The target is the Toprim domain of recombination protein RecR from Paraburkholderia phytofirmans: TLLCVVETPADQIMLEQTMTYRGLYFVLMGRLSPLDGIGPKEIHFDRLVRRASDGVIKEVVLATNFTNEGEATAHYLGQTLKARGLAVTRLARGVP

The starting binder is a nanobody (VHH): EVQLVESGGGVVQPGGSLRLSCAASGFTSDLDLMYWYRQAAGIERELIASILADGSAYYVDSVKGRFTISRDNSENTMYLQMNSLRAEDTGLYYCAKLVILGFDDGIPTSGSYYWGQGTLVTVSS

The two are predicted to dock like this:
Amino acid sequence: TLLCVVETPADQIMLEQTMTYRGLYFVLMGRLSPLDGIGPKEIHFDRLVRRASDGVIKEVVLATNFTNEGEATAHYLGQTLKARGLAVTRLARGVP
Amino acid sequence: EVQLVESGGGVVQPGGSLRLSCAASGFTSDLDLMYWYRQAAGIERELIASILADGSAYYVDSVKGRFTISRDNSENTMYLQMNSLRAEDTGLYYCAKLVILGFDDGIPTSGSYYWGQGTLVTVSS
Repeated sequence: TLLCVVETPADQIMLEQTMTYRGLYFVLMGRLSPLDGIGPKEIHFDRLVRRASDGVIKEVVLATNFTNEGEATAHYLGQTLKARGLAVTRLARGVP
Repeated sequence: EVQLVESGGGVVQPGGSLRLSCAASGFTSDLDLMYWYRQAAGIERELIASILADGSAYYVDSVKGRFTISRDNSENTMYLQMNSLRAEDTGLYYCAKLVILGFDDGIPTSGSYYWGQGTLVTVSS
């Protein structure tokens, strides 16, 4: 089973409208930001990792925004999730 | 002791080029996210580019196609190649880096951002 990680509920709605995926989502409600001082604690990485570690989910799709903050979030989540034996895919959005 | 040092700034004519460097010391060589920001006088700092440890790069629209971010992981140094410079590119250029400070069961639980002191770029005719 697949878990799709997005930054906001609006991102989830957008993906549901543009893709045929009807599976599970996790909404971070935040992003890594040097200027705002928002790090792993503030976006609750532990809640996501616990959700993905339920024994049912086998692959996580990181569909955070193709922005500086979204890439940073995807980078660190992916490292953590792979270390726990999950397959991790980065959704490429906005790439020419 | 973690330190970021920018260099390579200077005065250049419009249409010219500069290459900035950001040398990181006191960090271990691992997967990192690094950033370039700039600040014009009287304006808040703005993100211009970022690069992942694997070399993947992201740019804001105002610099896309003109600036190229790169990194040398063996030297723990990030670069910004700035071409086709415009007067609006004038400002103090900063690098920034996220450092993970804590883990719980392998999960990043805390981190800190570090900033350099900046290197000045002046584009004037």

Residues are numbered sequentially along each chain, without an antibody numbering scheme. All structures and changes in binding here come from computation, not experiment.

The site on the target spans a loop from L32 to G39, a helical stretch from P40 to R50, and a helical face from N68 to R84. At the start, the binder's CDR1 and CDR2 lie mostly along that face, its framework residues cover target P34 and L35, and its CDR3 reaches all three regions.

## Design 1: positions 106, 107 and 113

Three CDR3 swaps come together: G to T at position 106, I to W at position 107 and Y to F at position 113. G106 grazes target T80, and I107 rests on target D46 and V49. Y113 lies along the target loop, hydrogen bonding to the backbone of its S33 and I38.

The combination is predicted to weaken binding greatly, so the start remains the current lead. No reliable bound structure emerges. Crowding by tryptophan or the loss of glycine's flexibility could contribute, but neither is isolated.

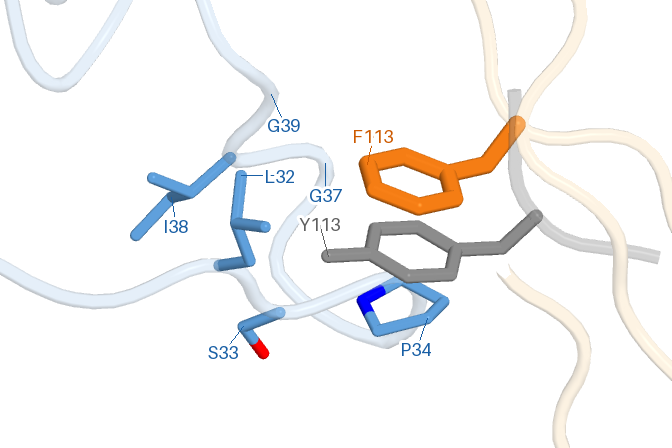
Y to F at position 113, with the old side chain gray, the new one orange and target residues, including S33, P34 and I38, blue. Each close-up shows one of several predicted models, with close polar atoms joined by dashes; the text follows the consensus of the predictions, so the two can differ.

## Design 2: position 105

The swap is D to Y at position 105 in CDR3, where the aspartate forms a salt bridge and a backbone hydrogen bond with target R84.

Predicted binding hardly changes, and D105 stays. Tyrosine keeps the hydrogen bond and leans on target R50, which may offset the lost salt bridge.

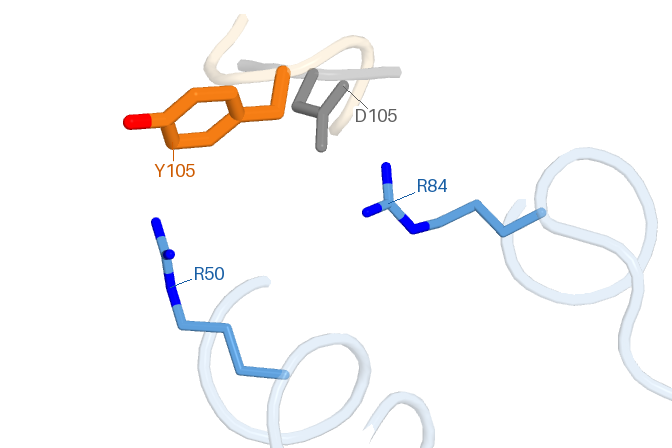
D to Y at position 105, beside target R50 and R84.

## Design 3: position 56

In CDR2, S to D at position 56 replaces a serine that has no consistent contact with the target.

This is computed to be slightly favorable and becomes the current lead. D56 reaches target H75, and binder L52 adds contacts with target Y76 and Q79, although binder L33, S50 and I100 lose interactions. A closer fit of CDR2 to the helix may narrowly outweigh those losses.

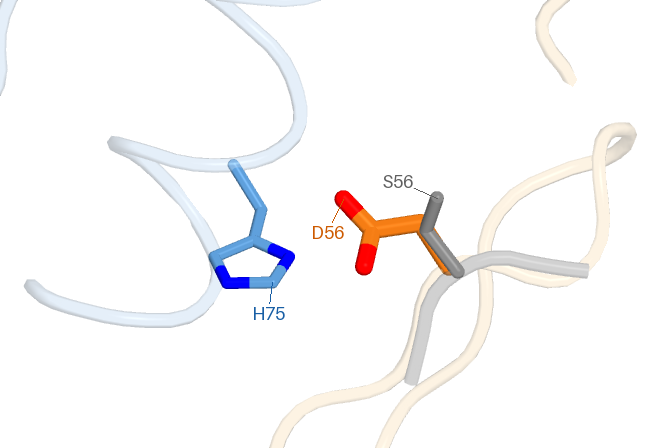
S to D at position 56 near target H75, with the old binder overlaid on the new pose.

## Design 4: positions 54, 58 and 107

This design combines D to H at position 54, Y to N at position 58 and I to Q at position 107. In CDR2, D54 hydrogen bonds to target Q79, while Y58 bonds to target N68 and covers E71 and H75 on the same helix. I107 sits among target D46, V49, R50 and R84.

By the score it is far inferior, and it is dropped. Its pose is too uncertain to read. Trading two packing side chains for polar amides plausibly costs buried surface, though the swaps cannot be separated.

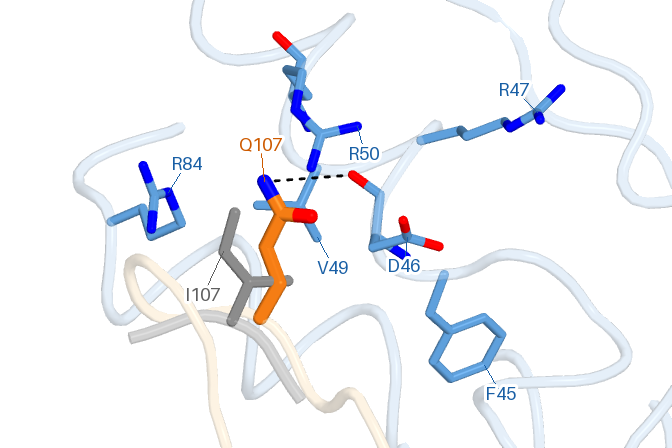
I to Q at position 107, among target F45, D46, V49, R50 and R84.

## Design 5: position 52

L to A at position 52 shortens a CDR2 side chain that lies against target H75, Y76 and Q79.

The swap is computed to be about neutral, and the current lead keeps its leucine. Alanine only brushes target H75, suggesting that the leucine's packing contributes less than its reach implies.

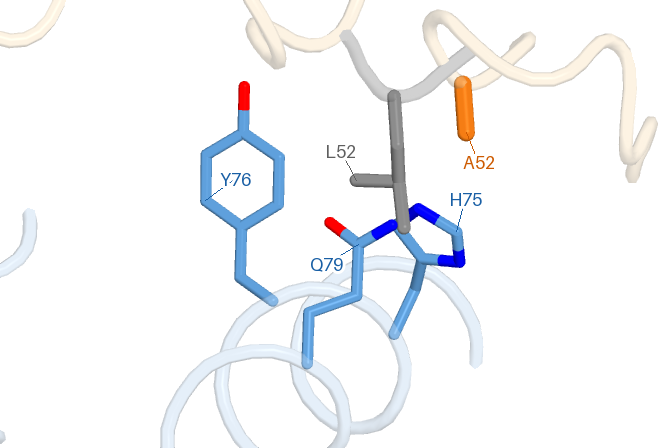
L to A at position 52, facing target H75, Y76 and Q79.

## Design 6: positions 58, 108 and 113

The swaps are Y to L at position 58, P to M at position 108 and Y to V at position 113. Y58 contacts target N68, E71 and H75, P108 sits on target F45, and Y113 follows the target loop between S33 and G39.

Together they are computed to be strongly unfavorable, and none is kept. The complex cannot be modelled with confidence. Removing proline may loosen CDR3 while both tyrosine sites are also disturbed, but no single cause is established.

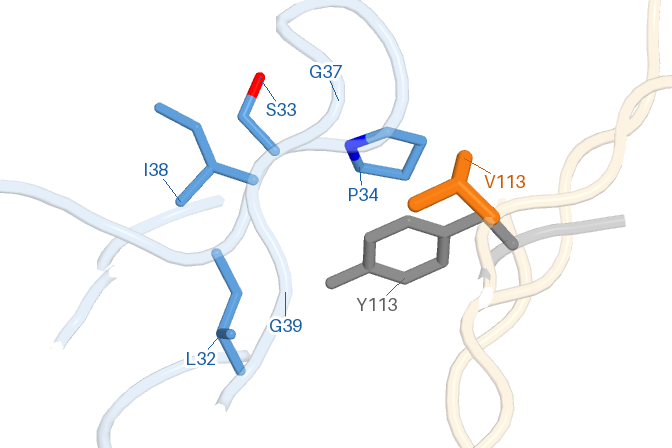
Y to V at position 113, against target S33, P34, G37 and I38.

## Design 7: position 56

D to H at position 56 exchanges the CDR2 aspartate that rests on target H75.

The design is level with the current lead by the score, so D56 stays. Histidine both packs against target H75 and hydrogen bonds to it. Since aspartate and histidine fare alike, reaching farther than serine may matter more here than carrying a negative charge.

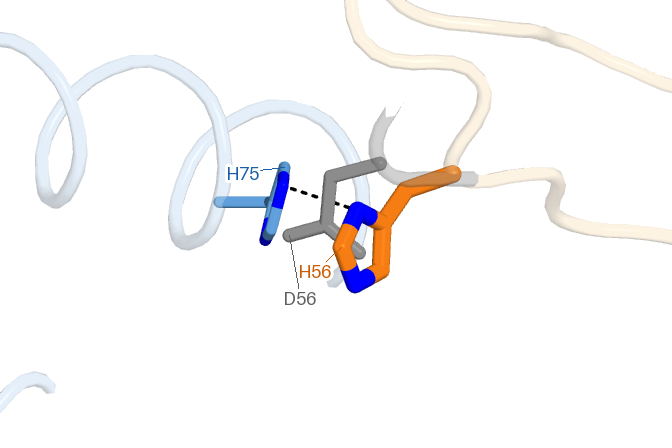
D to H at position 56, next to target H75.

## Design 8: position 98

Near the base of CDR3, L to I at position 98 alters a residue in contact with target P40.

The swap is predicted to weaken binding sharply and is discarded. No dependable pose results. The two side chains match in size and are both hydrophobic, so shape is the likely issue: isoleucine branches closer to the backbone and may not fit the same space.

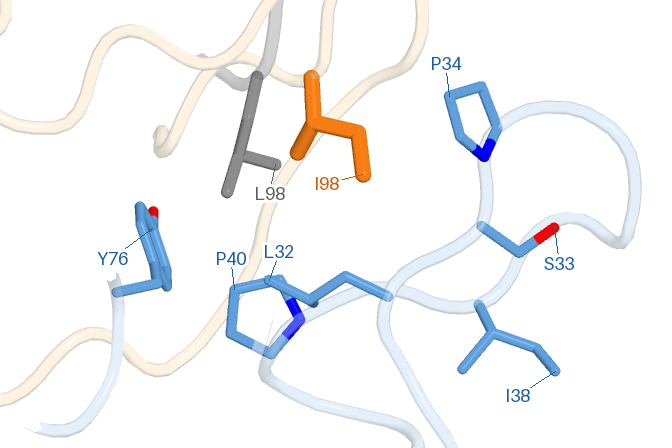
L to I at position 98, with target L32, P34, P40 and Y76.

## Design 9: position 96

A to Y at position 96 changes the start of CDR3, where alanine makes only glancing contact with target P34.

The result is far inferior by the score, and alanine stays. The binder has no credible placement on the target. A large ring probably lacks room here and could displace neighboring binder residues that cover the target loop.

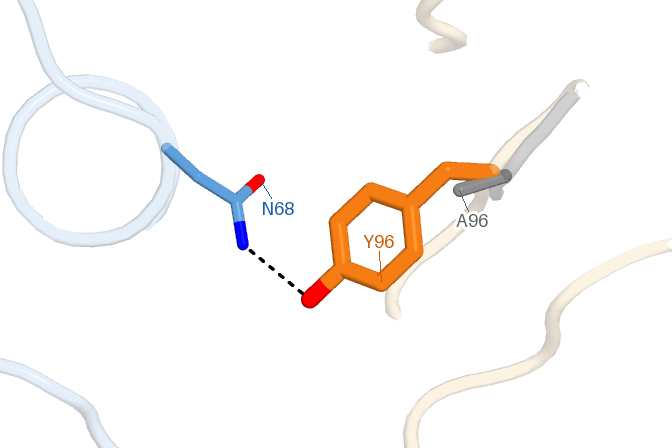
A to Y at position 96 with target N68, the old binder overlaid on the new pose.

## Design 10: position 33

In CDR1, L to F at position 33 replaces a leucine that touches target Y76.

This is computed to be unfavorable, leaving the current lead unchanged. Phenylalanine spreads over target E71, A72 and H75 and makes a backbone hydrogen bond with target Y76. However, binder Y37 and L47 lose their interactions with target E69. The ring may win local contacts by shifting the framework out of place.

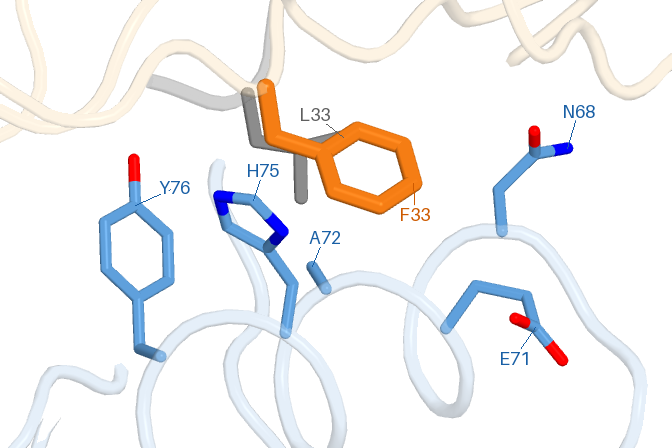
L to F at position 33 by target E71, A72, H75 and Y76, with the old binder overlaid on the new pose.

## Design 11: positions 59, 100 and 112

This design makes Y to A at position 59 in CDR2, plus I to F at position 100 and S to N at position 112 in CDR3. I100 lightly touches target P40 and Y76, while the other two have no lasting target contact.

The set is predicted to strengthen binding, and all three swaps enter the current lead. F100 now packs against target P40 and Y76, while A59 and N112 stay off the interface. Binder L47 also gains a backbone hydrogen bond with target N68. An aromatic ring suits proline and tyrosine neighbors, which offers a plausible explanation, but its contribution is not isolated.

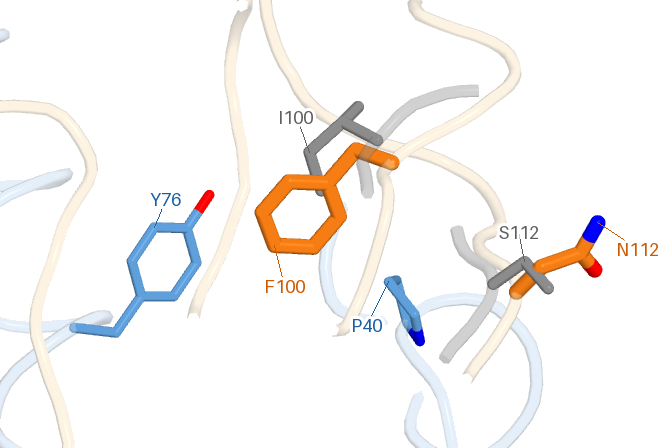
I to F at position 100 and S to N at position 112, with target P40 and Y76.

## Design 12: position 113

Y to Q at position 113 replaces the CDR3 tyrosine that covers the target loop and hydrogen bonds to the backbone of its S33 and I38.

Binding is predicted to stay about the same, and tyrosine is retained. Glutamine contacts only target P34 and G37 and lacks those hydrogen bonds. Neither the ring nor its bonds appear essential in this setting.

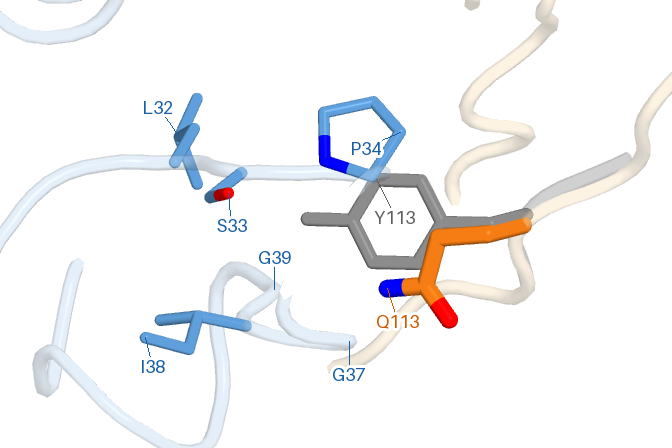
Y to Q at position 113, along target S33, P34, G37 and I38.

## Design 13: positions 52, 57 and 109

Here L to A at position 52 joins A to T at position 57 and T to D at position 109. L52 contacts target H75, Y76 and Q79, and A57 skims target H75. In CDR3, T109 rests on target D46 and pairs backbone to backbone with target K41.

The design is inferior by the score and is set aside. T57 gains a backbone hydrogen bond with target H75, while A52 retains little contact. D109 keeps its backbone bond but puts a negative charge beside target D46. Repulsion is a reasonable suspect, since A52 alone is neutral in design 5, though the swaps may interact.

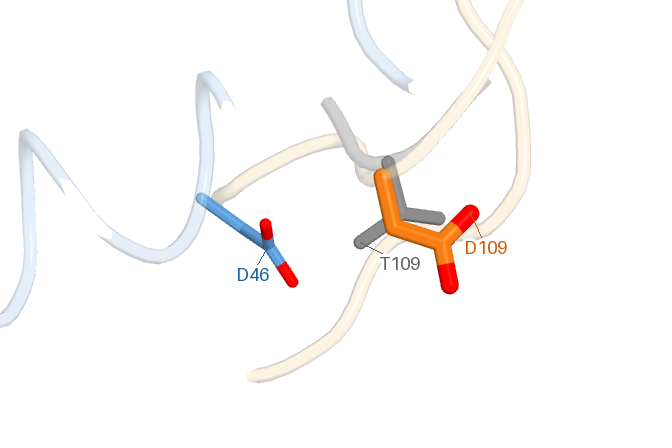
T to D at position 109, beside target D46.

## Design 14: position 104

D to E at position 104 lengthens a CDR3 residue that meets target R50 through packing, a salt bridge and a backbone hydrogen bond.

The computed effect is negligible, so D104 stays. Glutamate preserves the salt bridge but loses the backbone bond and approaches the like-charged target D46. Binder D105 also loses its salt bridge with target R84. The contacts do not explain why these changes cost so little.

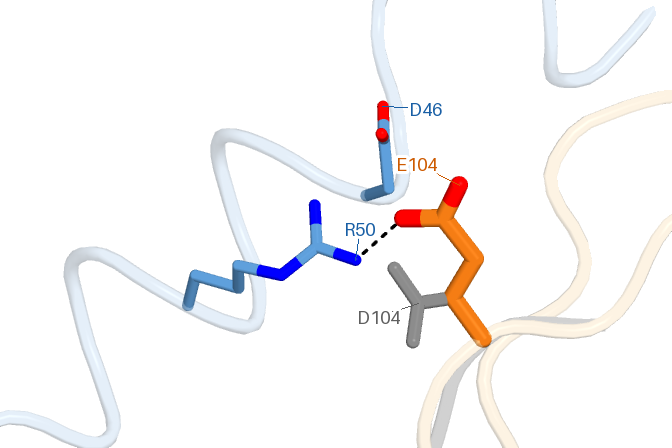
D to E at position 104, near target D46 and R50.

## Design 15: position 110

S to V at position 110 changes a CDR3 serine at the fringe of target P40 and K41.

Valine is predicted to weaken binding and is not adopted. It only grazes target P40, while over in CDR2, binder D56 loses its hold on target H75 and its hydrogen bond to target Q79. The branched side chain may alter CDR3 and shift the binder, though the local contacts reveal little.

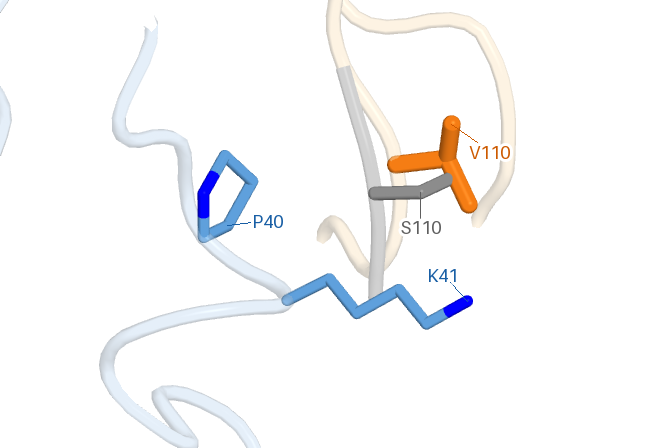
S to V at position 110, with target P40 and K41.

## Design 16: position 58

In CDR2, Y to I at position 58 replaces a ring lying across target E71, A72 and H75.

Slightly superior by the score, this design becomes the current lead. Isoleucine covers the same residues, and the hydrogen bond to target Q79 passes from binder D56 to D54. A compact hydrophobic side chain seems sufficient for this patch, although the source of the small gain is unclear.

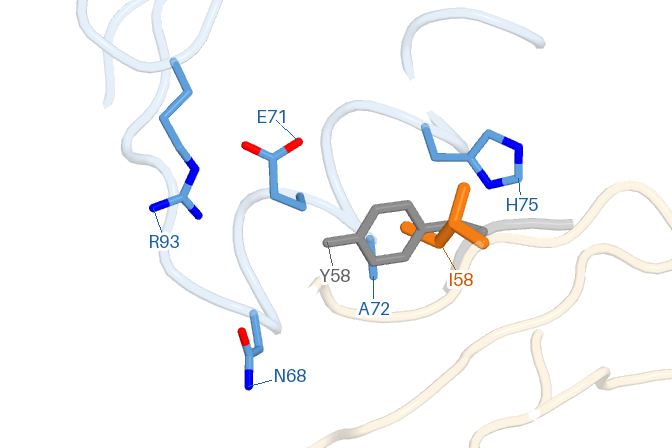
Y to I at position 58, facing target N68, E71, A72 and H75.

## Design 17: positions 50, 52 and 107

The swaps are S to I at position 50, L to H at position 52 and I to Q at position 107. S50 just reaches target A72, L52 lies on target H75, Y76 and Q79, and I107 nestles among target F45, D46, V49 and R84.

The trio is computed to be highly unfavorable, and the current lead stands. I50 contacts target N68 and A72, H52 sits on target A72 and H75, and Q107 retains only target R84. Binder Y37 and L47 lose their hydrogen bonds to the target. Lost hydrophobic packing at position 107 and added bulk at position 50 could both contribute.

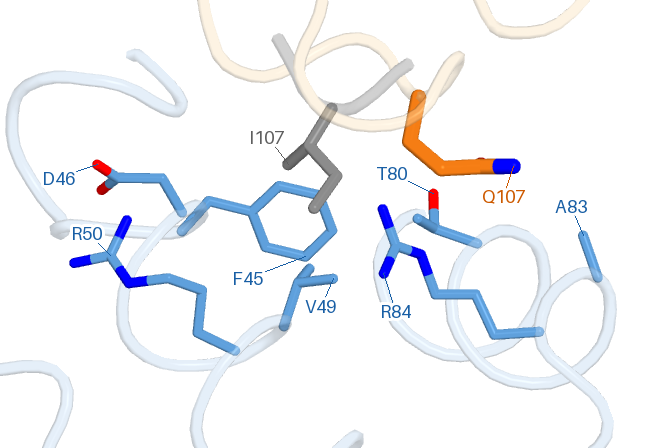
I to Q at position 107, with target F45, D46, V49 and R84.

## The final design and what the target wants

Design 16 is the best overall: EVQLVESGGGVVQPGGSLRLSCAASGFTSDLDLMYWYRQAAGIERELIASILADGDAIAVDSVKGRFTISRDNSENTMYLQMNSLRAEDTGLYYCAKLVFLGFDDGIPTSGNYYWGQGTLVTVSS

It carries S to D at position 56, Y to I at position 58, Y to A at position 59, I to F at position 100 and S to N at position 112. It is far superior to the start by the score, and its interface is predicted with moderate confidence.

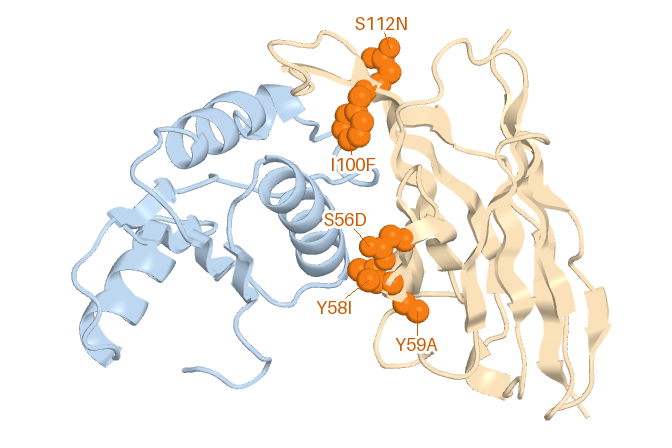
The whole final complex, with the target pale blue, the binder pale orange and side chains that differ from the start as orange spheres.

Along the target helix around H75, the predictions favor a compact hydrophobic residue at binder position 58 and a polar one long enough to reach the helix at 56. They prefer leucine to phenylalanine at 33, with binder Y37 and L47 left in contact with target E69 and N68. Binder Y35, Y37, R45 and W115 cover target P34 and L35, though no swap tests them.

In CDR3, the favored arrangement has leucine at 98, phenylalanine at 100 against target P40 and Y76, and hydrophobic I107 and P108 over target F45. The evidence for 100, 107 and 108 comes only from combined swaps. Acidic residues at 104 and 105 pair with target R50 and R84, although 105 also accepts tyrosine. Binder positions 52 and 113 tolerate alanine and glutamine respectively, despite the broad contacts of the original residues.

The predictions argue against a bulky ring at binder position 96 and against branching next to the backbone at 98 or 110. More tentatively, they disfavor glutamine or tryptophan at 107 and a negative charge at 109 beside target D46.